Researcher: The target is a putative dUTP diphosphatase from Weissella: MKFLNNNNIEIKLSKSVNFPGFEVLMPKSMVIESQLDNPFFKEFKGVNILQFPKKMKGFRNNSDLEQLFDPVKINLGIKPILEENQVAIFQPDINTLTMHKLQGSSQLFANGEEISPSFINYGMHEAKLEKDTVIGDIIVLRTSI

The starting binder is a 63-residue minibinder: SSSFFFLYSDDFDSLEDVLRVYVILAEAFLEEAEDEGDEEDVEFARRFLRRIQRQLRTLASSQ

The two are predicted to dock like this:
């Protein structure tokens, strides 16, 4: 198996330390905003309780409410090249998730699919993921189908 | 009496605690809208509450 970047150029990933898989690093520095950075919550910063009903009415027709709490998809710049009976699993790094107060789960990726896992920032502040921070691992599994 | 309570995220230990305050405030807003018969505000408040409560369930499962 091999990995390509988004321009279809072959790249090498380091082997994982703890299991038969590949370590994935952040391709560039990225920020995952806190849920409180949503424009809805920013409008309520410093608002007293007596002003809440009026402020709430100001958001009645605001589309930002529909996007409240949506997960953030991060493109890691990697495409797995897999055999017919293989699937790639992206497993988020638990230490990185904990350090940055991120929620993420294992996600499956098919042959040639861009590895773009989703995360939720459940902290009070932005999560700054610097280039070359370990974000997770890729494990390739063989299926019997 | 005039009492002011400011909505500052910095005074809370977690996003869950912040969201629980917003639930209390939105429930009061909903009750007032229901009493006034303002159907647009009632629907808006219910939609807001559903989203916040869904997020609270997600945060509780992340422990």
């Amino acid at each position: 198996m091999k990995f390509l970047n988004n321009n279809n150029i072959e790249i090498k990933l380091s082997k994982s330390v703890n299991f038969p898989g590949f370590e994935v690093l952040m391709p560039k520095s990225m920020v995952i905003e806190s849920q409180l950075d949503n424009p809805f919550f920013k409008e309520f910063k410093g608002v007293n309780i007596l002003q809440f009903p009026k402020k709430m009415k100001g958001f009645r027709n605001n589309s930002d409410l529909e996007q409240l709490f949506d997960p953030v998809k991060i493109n890691l710049g990697i495409k797995p090249i897999l055999e017919e009976n293989q699937v790639a699993i992206f497993q988020p790094d638990i230490n990185t998730l904990t350090m940055h107060k991120l929620q993420g789960s294992s996600q499956l990726f098919a042959n040639g699919e861009e590895i773009s896992p989703s995360f939720i920032n459940y902290g009070m502040h932005e999560a700054k993921l610097e280039k070359d921070t370990v974000i997770g691992d890729i494990i390739v599994l063989r299926t019997s189908i | 009496s005039s009492s002011f309570f400011f909505l500052y995220s910095d005074d809370f230990d977690s996003l869950e605690d912040v969201l629980r305050v917003y639930v209390i405030l939105a429930e009061a807003f909903l009750e007032e809208a229901e009493d006034e018969g303002d159907e647009e505000d009632v629907e808006f408040a219910r939609r807001f509450l559903r989203r916040i409560q869904r997020q609270l369930r997600t945060l509780a499962s992340s422990q």

What does the site look like?

Modeller: The binder's two helices cover a hydrophobic patch that includes target Phe40, Phe41, Phe44, Phe52, Met56 and Phe69. At its edge, binder Glu40 and Asp41 form salt bridges with target Arg60, while the binder's N-terminal loop runs along target Gly46 to Ile49. All structures and outcomes here come from computation, not experiment.

Researcher: Could Ser14Lys+Phe29Leu cost the binder some predicted grip?

Modeller: Yes, the modelled grip loosens, and no reliable pose emerges. Binder Ser14 only grazes target Met124, but Phe29 rests on target Pro53, Met56 and Lys57. Leucine may cover them less well, though either edit could be responsible.

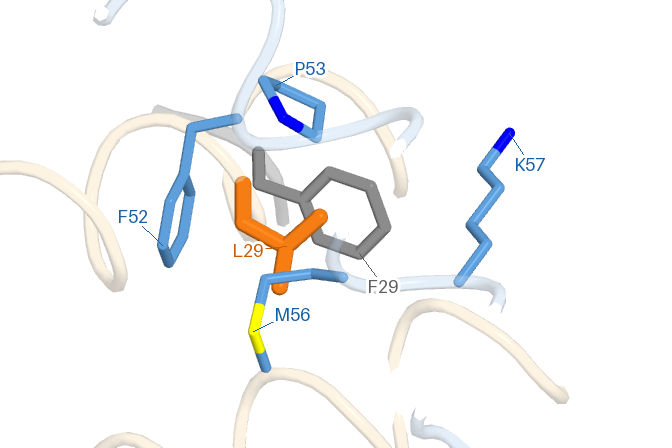
Phe29Leu near target Pro53, Met56 and Lys57, with the old side chain gray, the new one orange and target residues blue. These views use one predicted model apiece and draw its polar contacts as dashes; the text counts only contacts that most of the models share.

Researcher: Does predicted binding get worse or better with Phe48Trp?

Modeller: Most likely neither. At binder position 48, on the second helix, the larger ring keeps target Phe40, Met56 and Leu65 and adds Leu68. Binder Ile52 loses target Phe69, perhaps offsetting that gain.

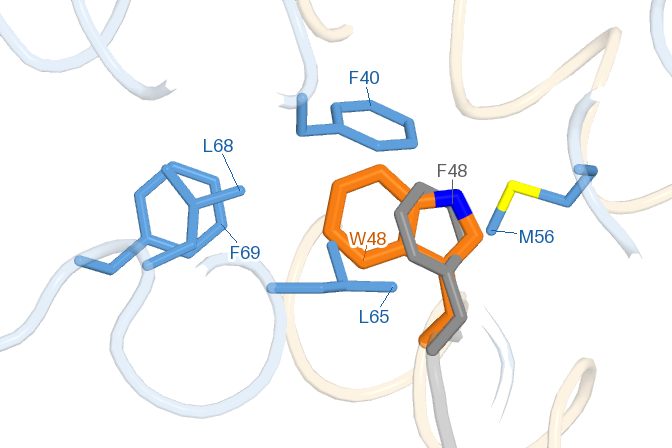
Phe48Trp among target Phe40, Met56, Leu65 and Leu68.

Researcher: Is the effect of Ser14Thr+Asp38Thr on predicted affinity positive, negative or null?

Modeller: Negative, with no dependable pose. These binder loop residues only brush target Met124 and Arg60, respectively, so contacts explain little. The loops' own shape may suffer.

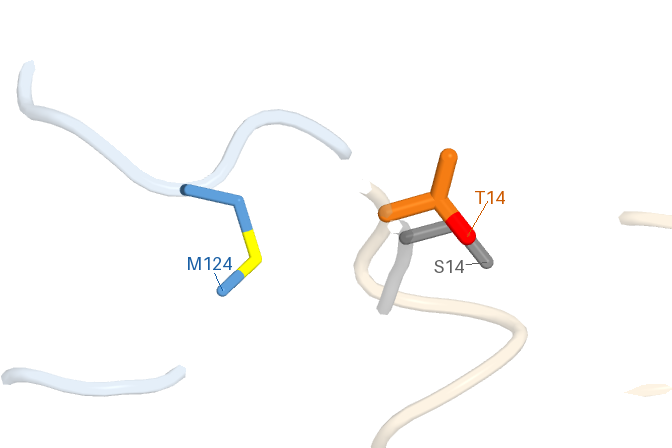
Ser14Thr beside target Met124.

Researcher: Could Glu40Leu+Gln55Leu weaken the modelled hold?

Modeller: No, it stays about as before. Binder Leu40 gives up the salt bridge but still lies against target Arg60, and Leu55 meets target Phe69 as glutamine does. That salt bridge looks dispensable here.

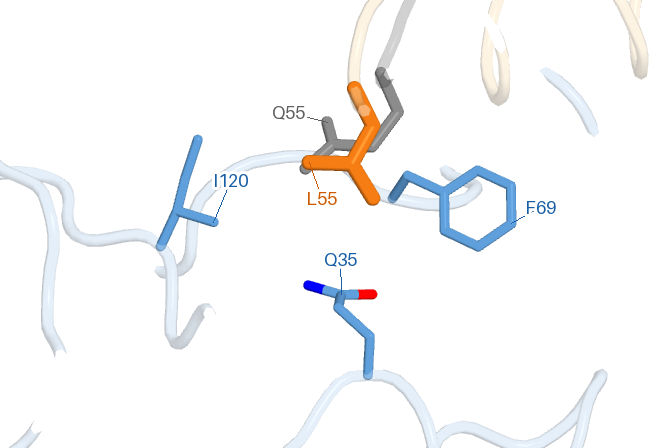
Gln55Leu near target Gln35, Phe69 and Ile120.

Researcher: Is binding expected to get worse or better with Ser9Tyr?

Modeller: Better, most likely. In the binder's N-terminal loop, serine hardly reaches target Leu36 and Met124. Tyrosine lies against target Leu36, Phe41 and Lys45 and hydrogen-bonds to the Phe41 backbone, apparently filling unused space with a ring and a polar tip. This variant becomes the incumbent, the design that further edits build on.

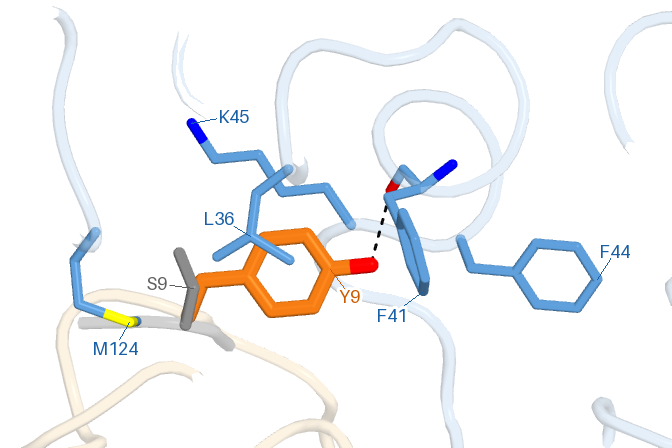
Ser9Tyr near target Leu36, Phe41 and Lys45.

Researcher: What effect does Leu7Thr+Phe48Trp have on computed affinity?

Modeller: Essentially null. In the binder loop, Thr7 still hydrogen-bonds to target Gly46 and Val47 and adds the backbone of target Phe44, but loses leucine's packing on Ile49. Binder Trp48 again reaches target Leu68, while binder Phe5 loses a backbone bond to Ile49. Gains and losses may cancel.

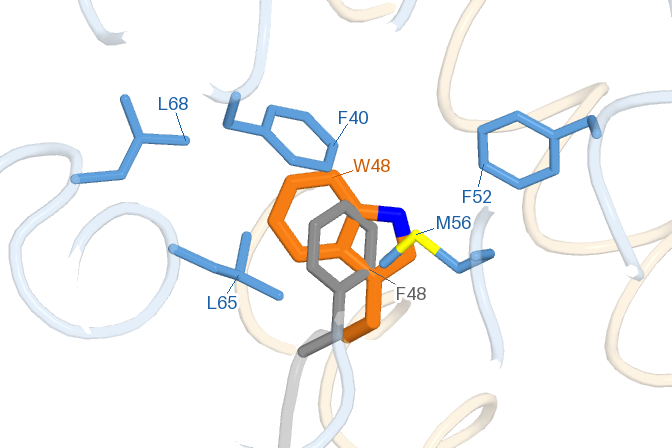
Phe48Trp among target Phe40, Met56, Leu65 and Leu68.

Researcher: Could Leu25Gly+Ile52Phe cost some predicted grip?

Modeller: No, the modelled grip tightens. On the first helix, Gly25 gives up most of leucine's contact with target Ile49 and Phe52. On the second, binder Phe52 reaches target Phe41 and Leu68 as well as isoleucine's partner, Phe69. Binder Leu7 also settles against target Phe44 and Phe52. An aromatic ring plausibly suits this greasy patch, but neither edit can take sole credit. Both carry forward.

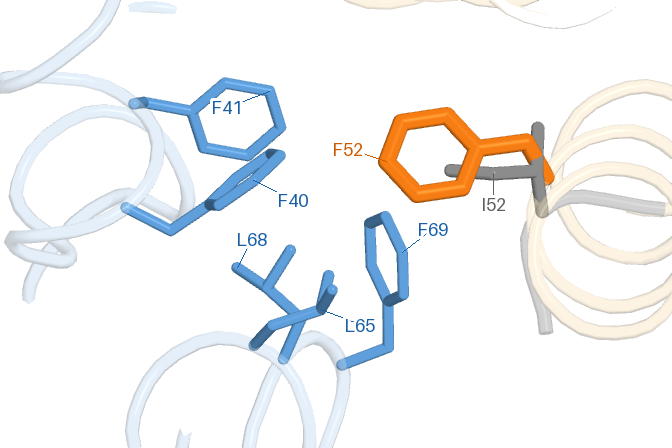
Ile52Phe among target Phe41, Leu68 and Phe69.

Researcher: Does predicted binding get worse or better with Leu15Arg+Phe52Trp?

Modeller: Much worse, most likely, and no trustworthy pose remains. Arginine brings a charge where binder Leu15 nestles against target Gln35, Leu36 and Tyr122. Tryptophan may overfill the space binder Phe52 occupies. Either could disrupt the fit.

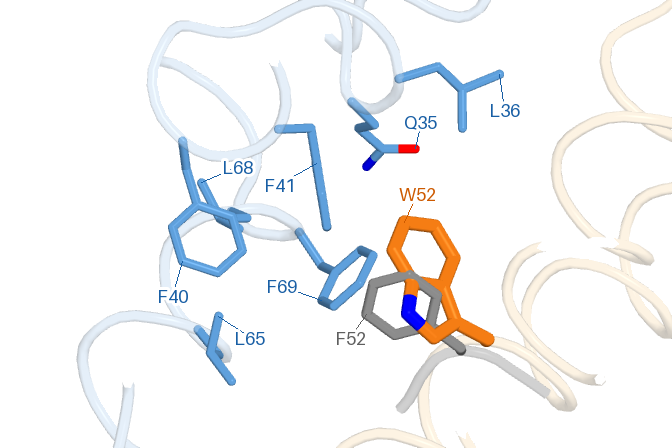
Phe52Trp near target Phe41, Leu68 and Phe69.

Researcher: Is the predicted effect of Phe5Ile+Tyr22Lys on affinity positive, negative or null?

Modeller: Strongly negative, without a credible pose. Binder Phe5 bonds to target Ile49 through its backbone, which isoleucine could also do. Binder Tyr22 sits among target Phe40, Phe41, Phe44 and Phe52, so burying a charged lysine there is my main suspect.

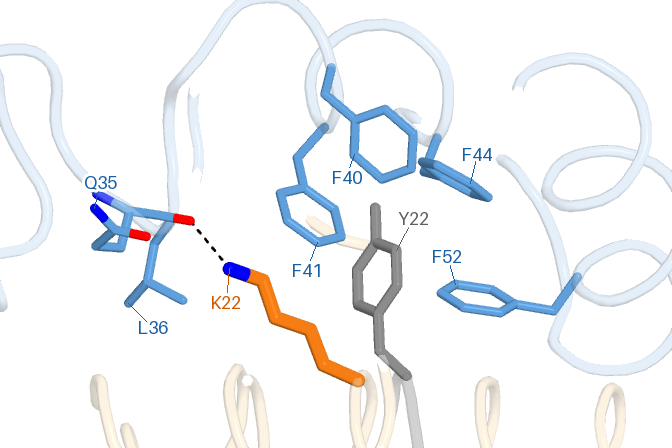
Tyr22Lys among target Phe40, Phe41, Phe44 and Phe52.

Researcher: Could Phe4Leu+Tyr22Phe loosen the modelled hold?

Modeller: No, it is predicted to tighten. Binder Phe22 keeps all four target phenylalanines, and shedding the hydroxyl may suit such nonpolar surroundings. In the loop, Leu4 loses phenylalanine's contact with target Leu50, while binder Phe5 gains packing on target Ile49. The contributions can't be separated, and both edits join the incumbent.

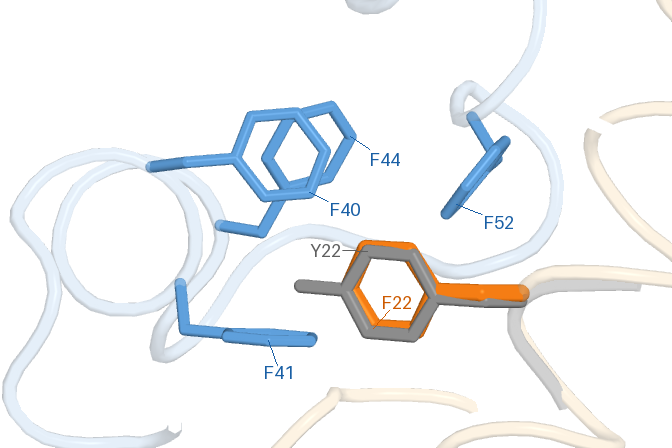
Tyr22Phe among target Phe40, Phe41, Phe44 and Phe52.

Researcher: Is binding expected to get worse or better with Glu32Arg+Thr58Leu?

Modeller: Most likely neither. Binder Glu32 rests on target Pro53 and binder Thr58 on target Tyr122, while their replacements only skim those partners. These helix positions seem peripheral.

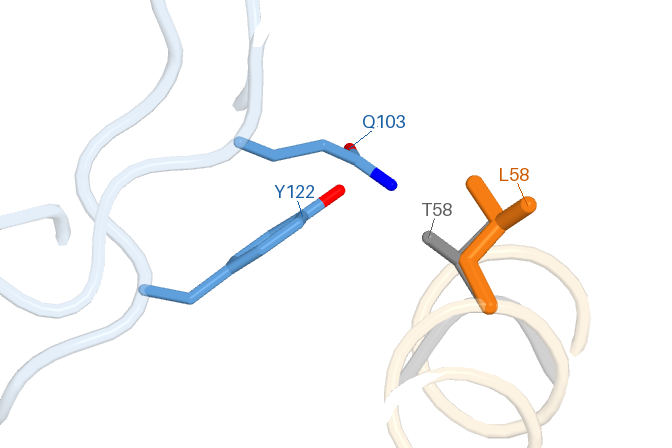
Thr58Leu near target Gln103 and Tyr122.

Researcher: What effect does Phe6Thr+Phe48Trp have on computed affinity?

Modeller: A strongly negative one. Binder Thr6 touches target Gly46 instead of Asn48. Trp48 adds target Phe44 and Phe59, but binder Phe44 loses target Met56. With phenylalanine now at binder position 52, tryptophan may crowd its neighbours, though the loop edit could also matter.

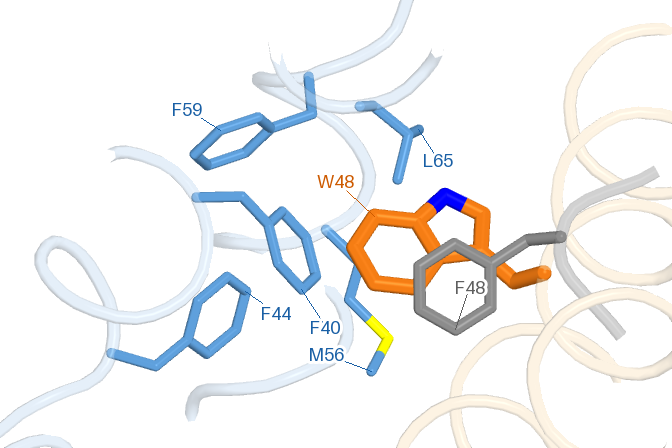
Phe48Trp among target Phe40, Phe44, Met56 and Phe59.

Researcher: Could Phe48Trp+Gln55Ala cost some predicted grip?

Modeller: Yes, the modelled grip loosens sharply. Binder Ala55 keeps target Phe69 but lacks the hydrogen bond that Gln55 now makes to target Tyr122. Trp48 again spreads its contacts, while binder Phe44 loses target Met56 and Leu65, and binder Phe52 loses target Leu68. That looks like crowding too.

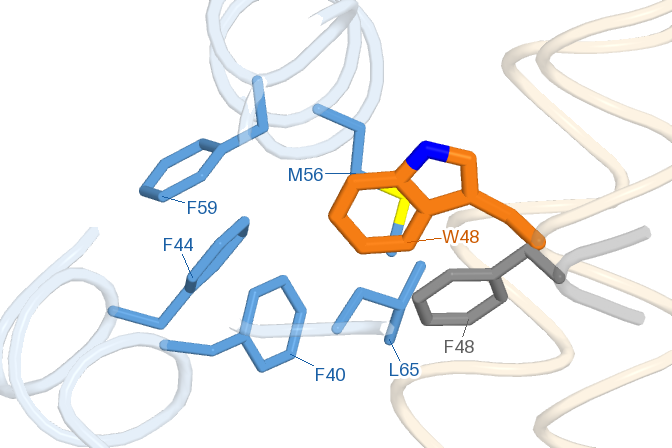
Phe48Trp among target Phe44, Met56, Phe59 and Leu65.

Researcher: Does predicted binding get worse or better with Ala28His+Gln55Ala?

Modeller: Worse, most likely. On the binder's first helix, His28 only grazes target Pro53, as alanine does. Ala55 again forfeits the bond to target Tyr122, the likelier cause.

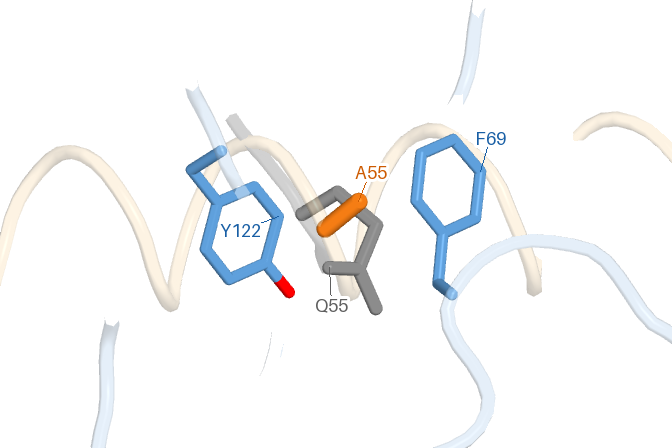
Gln55Ala beside target Phe69 and Tyr122.

Researcher: Is the effect of Phe5Asn on predicted affinity positive, negative or null?

Modeller: About null. Binder Asn5 keeps both the packing and the backbone hydrogen bond with target Ile49, so the ring seems unnecessary.

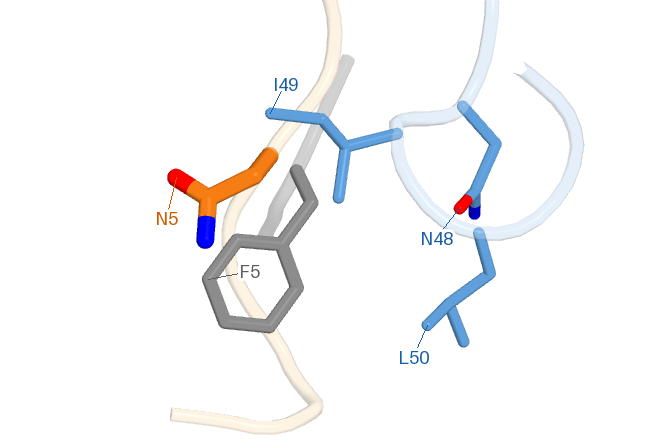
Phe5Asn beside target Asn48, Ile49 and Leu50.

Researcher: Could Gln55Ala alone weaken the modelled hold?

Modeller: Yes, it loosens. Binder Ala55 still touches target Phe69 but loses the bond to Tyr122. Leucine is tolerated in an earlier variant, before that bond appears, so side-chain size may matter too. The drop is milder than with Phe48Trp+Gln55Ala, which implicates tryptophan in that larger loss.

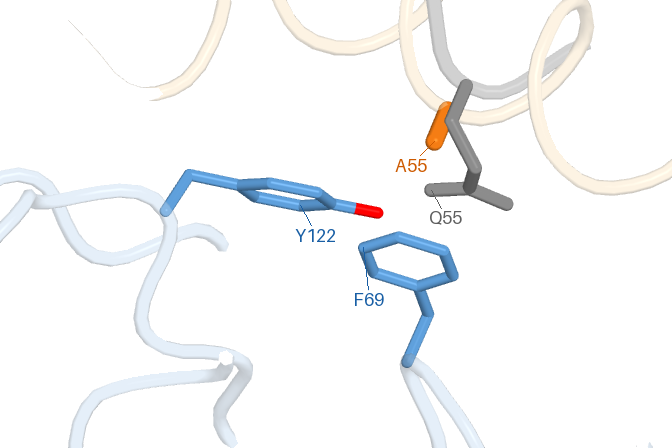
Gln55Ala beside target Phe69 and Tyr122.

Researcher: Which design comes out best?

Modeller: The incumbent with Phe4Leu+Ser9Tyr+Tyr22Phe+Leu25Gly+Ile52Phe. It is predicted to bind far better than the start, with a confidently modelled interface: SSSLFFLYYDDFDSLEDVLRVFVIGAEAFLEEAEDEGDEEDVEFARRFLRRFQRQLRTLASSQ

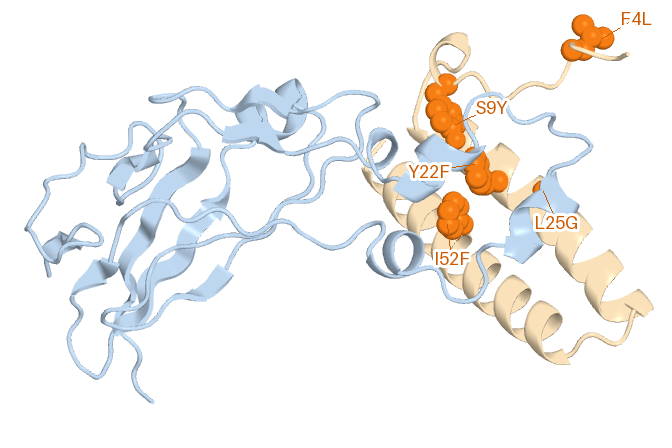
The final complex, with the target pale blue, the binder pale orange and side chains that differ from the start as orange spheres.

Researcher: What does this target want from a binder?

Modeller: The predictions favor a well-fitted aromatic core: phenylalanine at binder positions 22, 48 and 52 against the target's phenylalanine-rich patch, flanked by binder Leu15, Leu19, Phe29 and Phe44. They favor tyrosine at binder position 9 and glutamine at 55, each combining packing with a hydrogen bond. The N-terminal loop pairs with the target's backbone, and acidic binder residues meet target Lys57 and Arg60, while binder positions 5, 32, 40 and 58 appear tolerant.

They argue against alanine at binder position 55 and tryptophan at 48 once 52 is phenylalanine. On the weaker evidence of paired edits, they also discourage positive charges at 15 or 22, tryptophan at 52, a smaller side chain at 29, and changes to binder Ser14 or Asp38.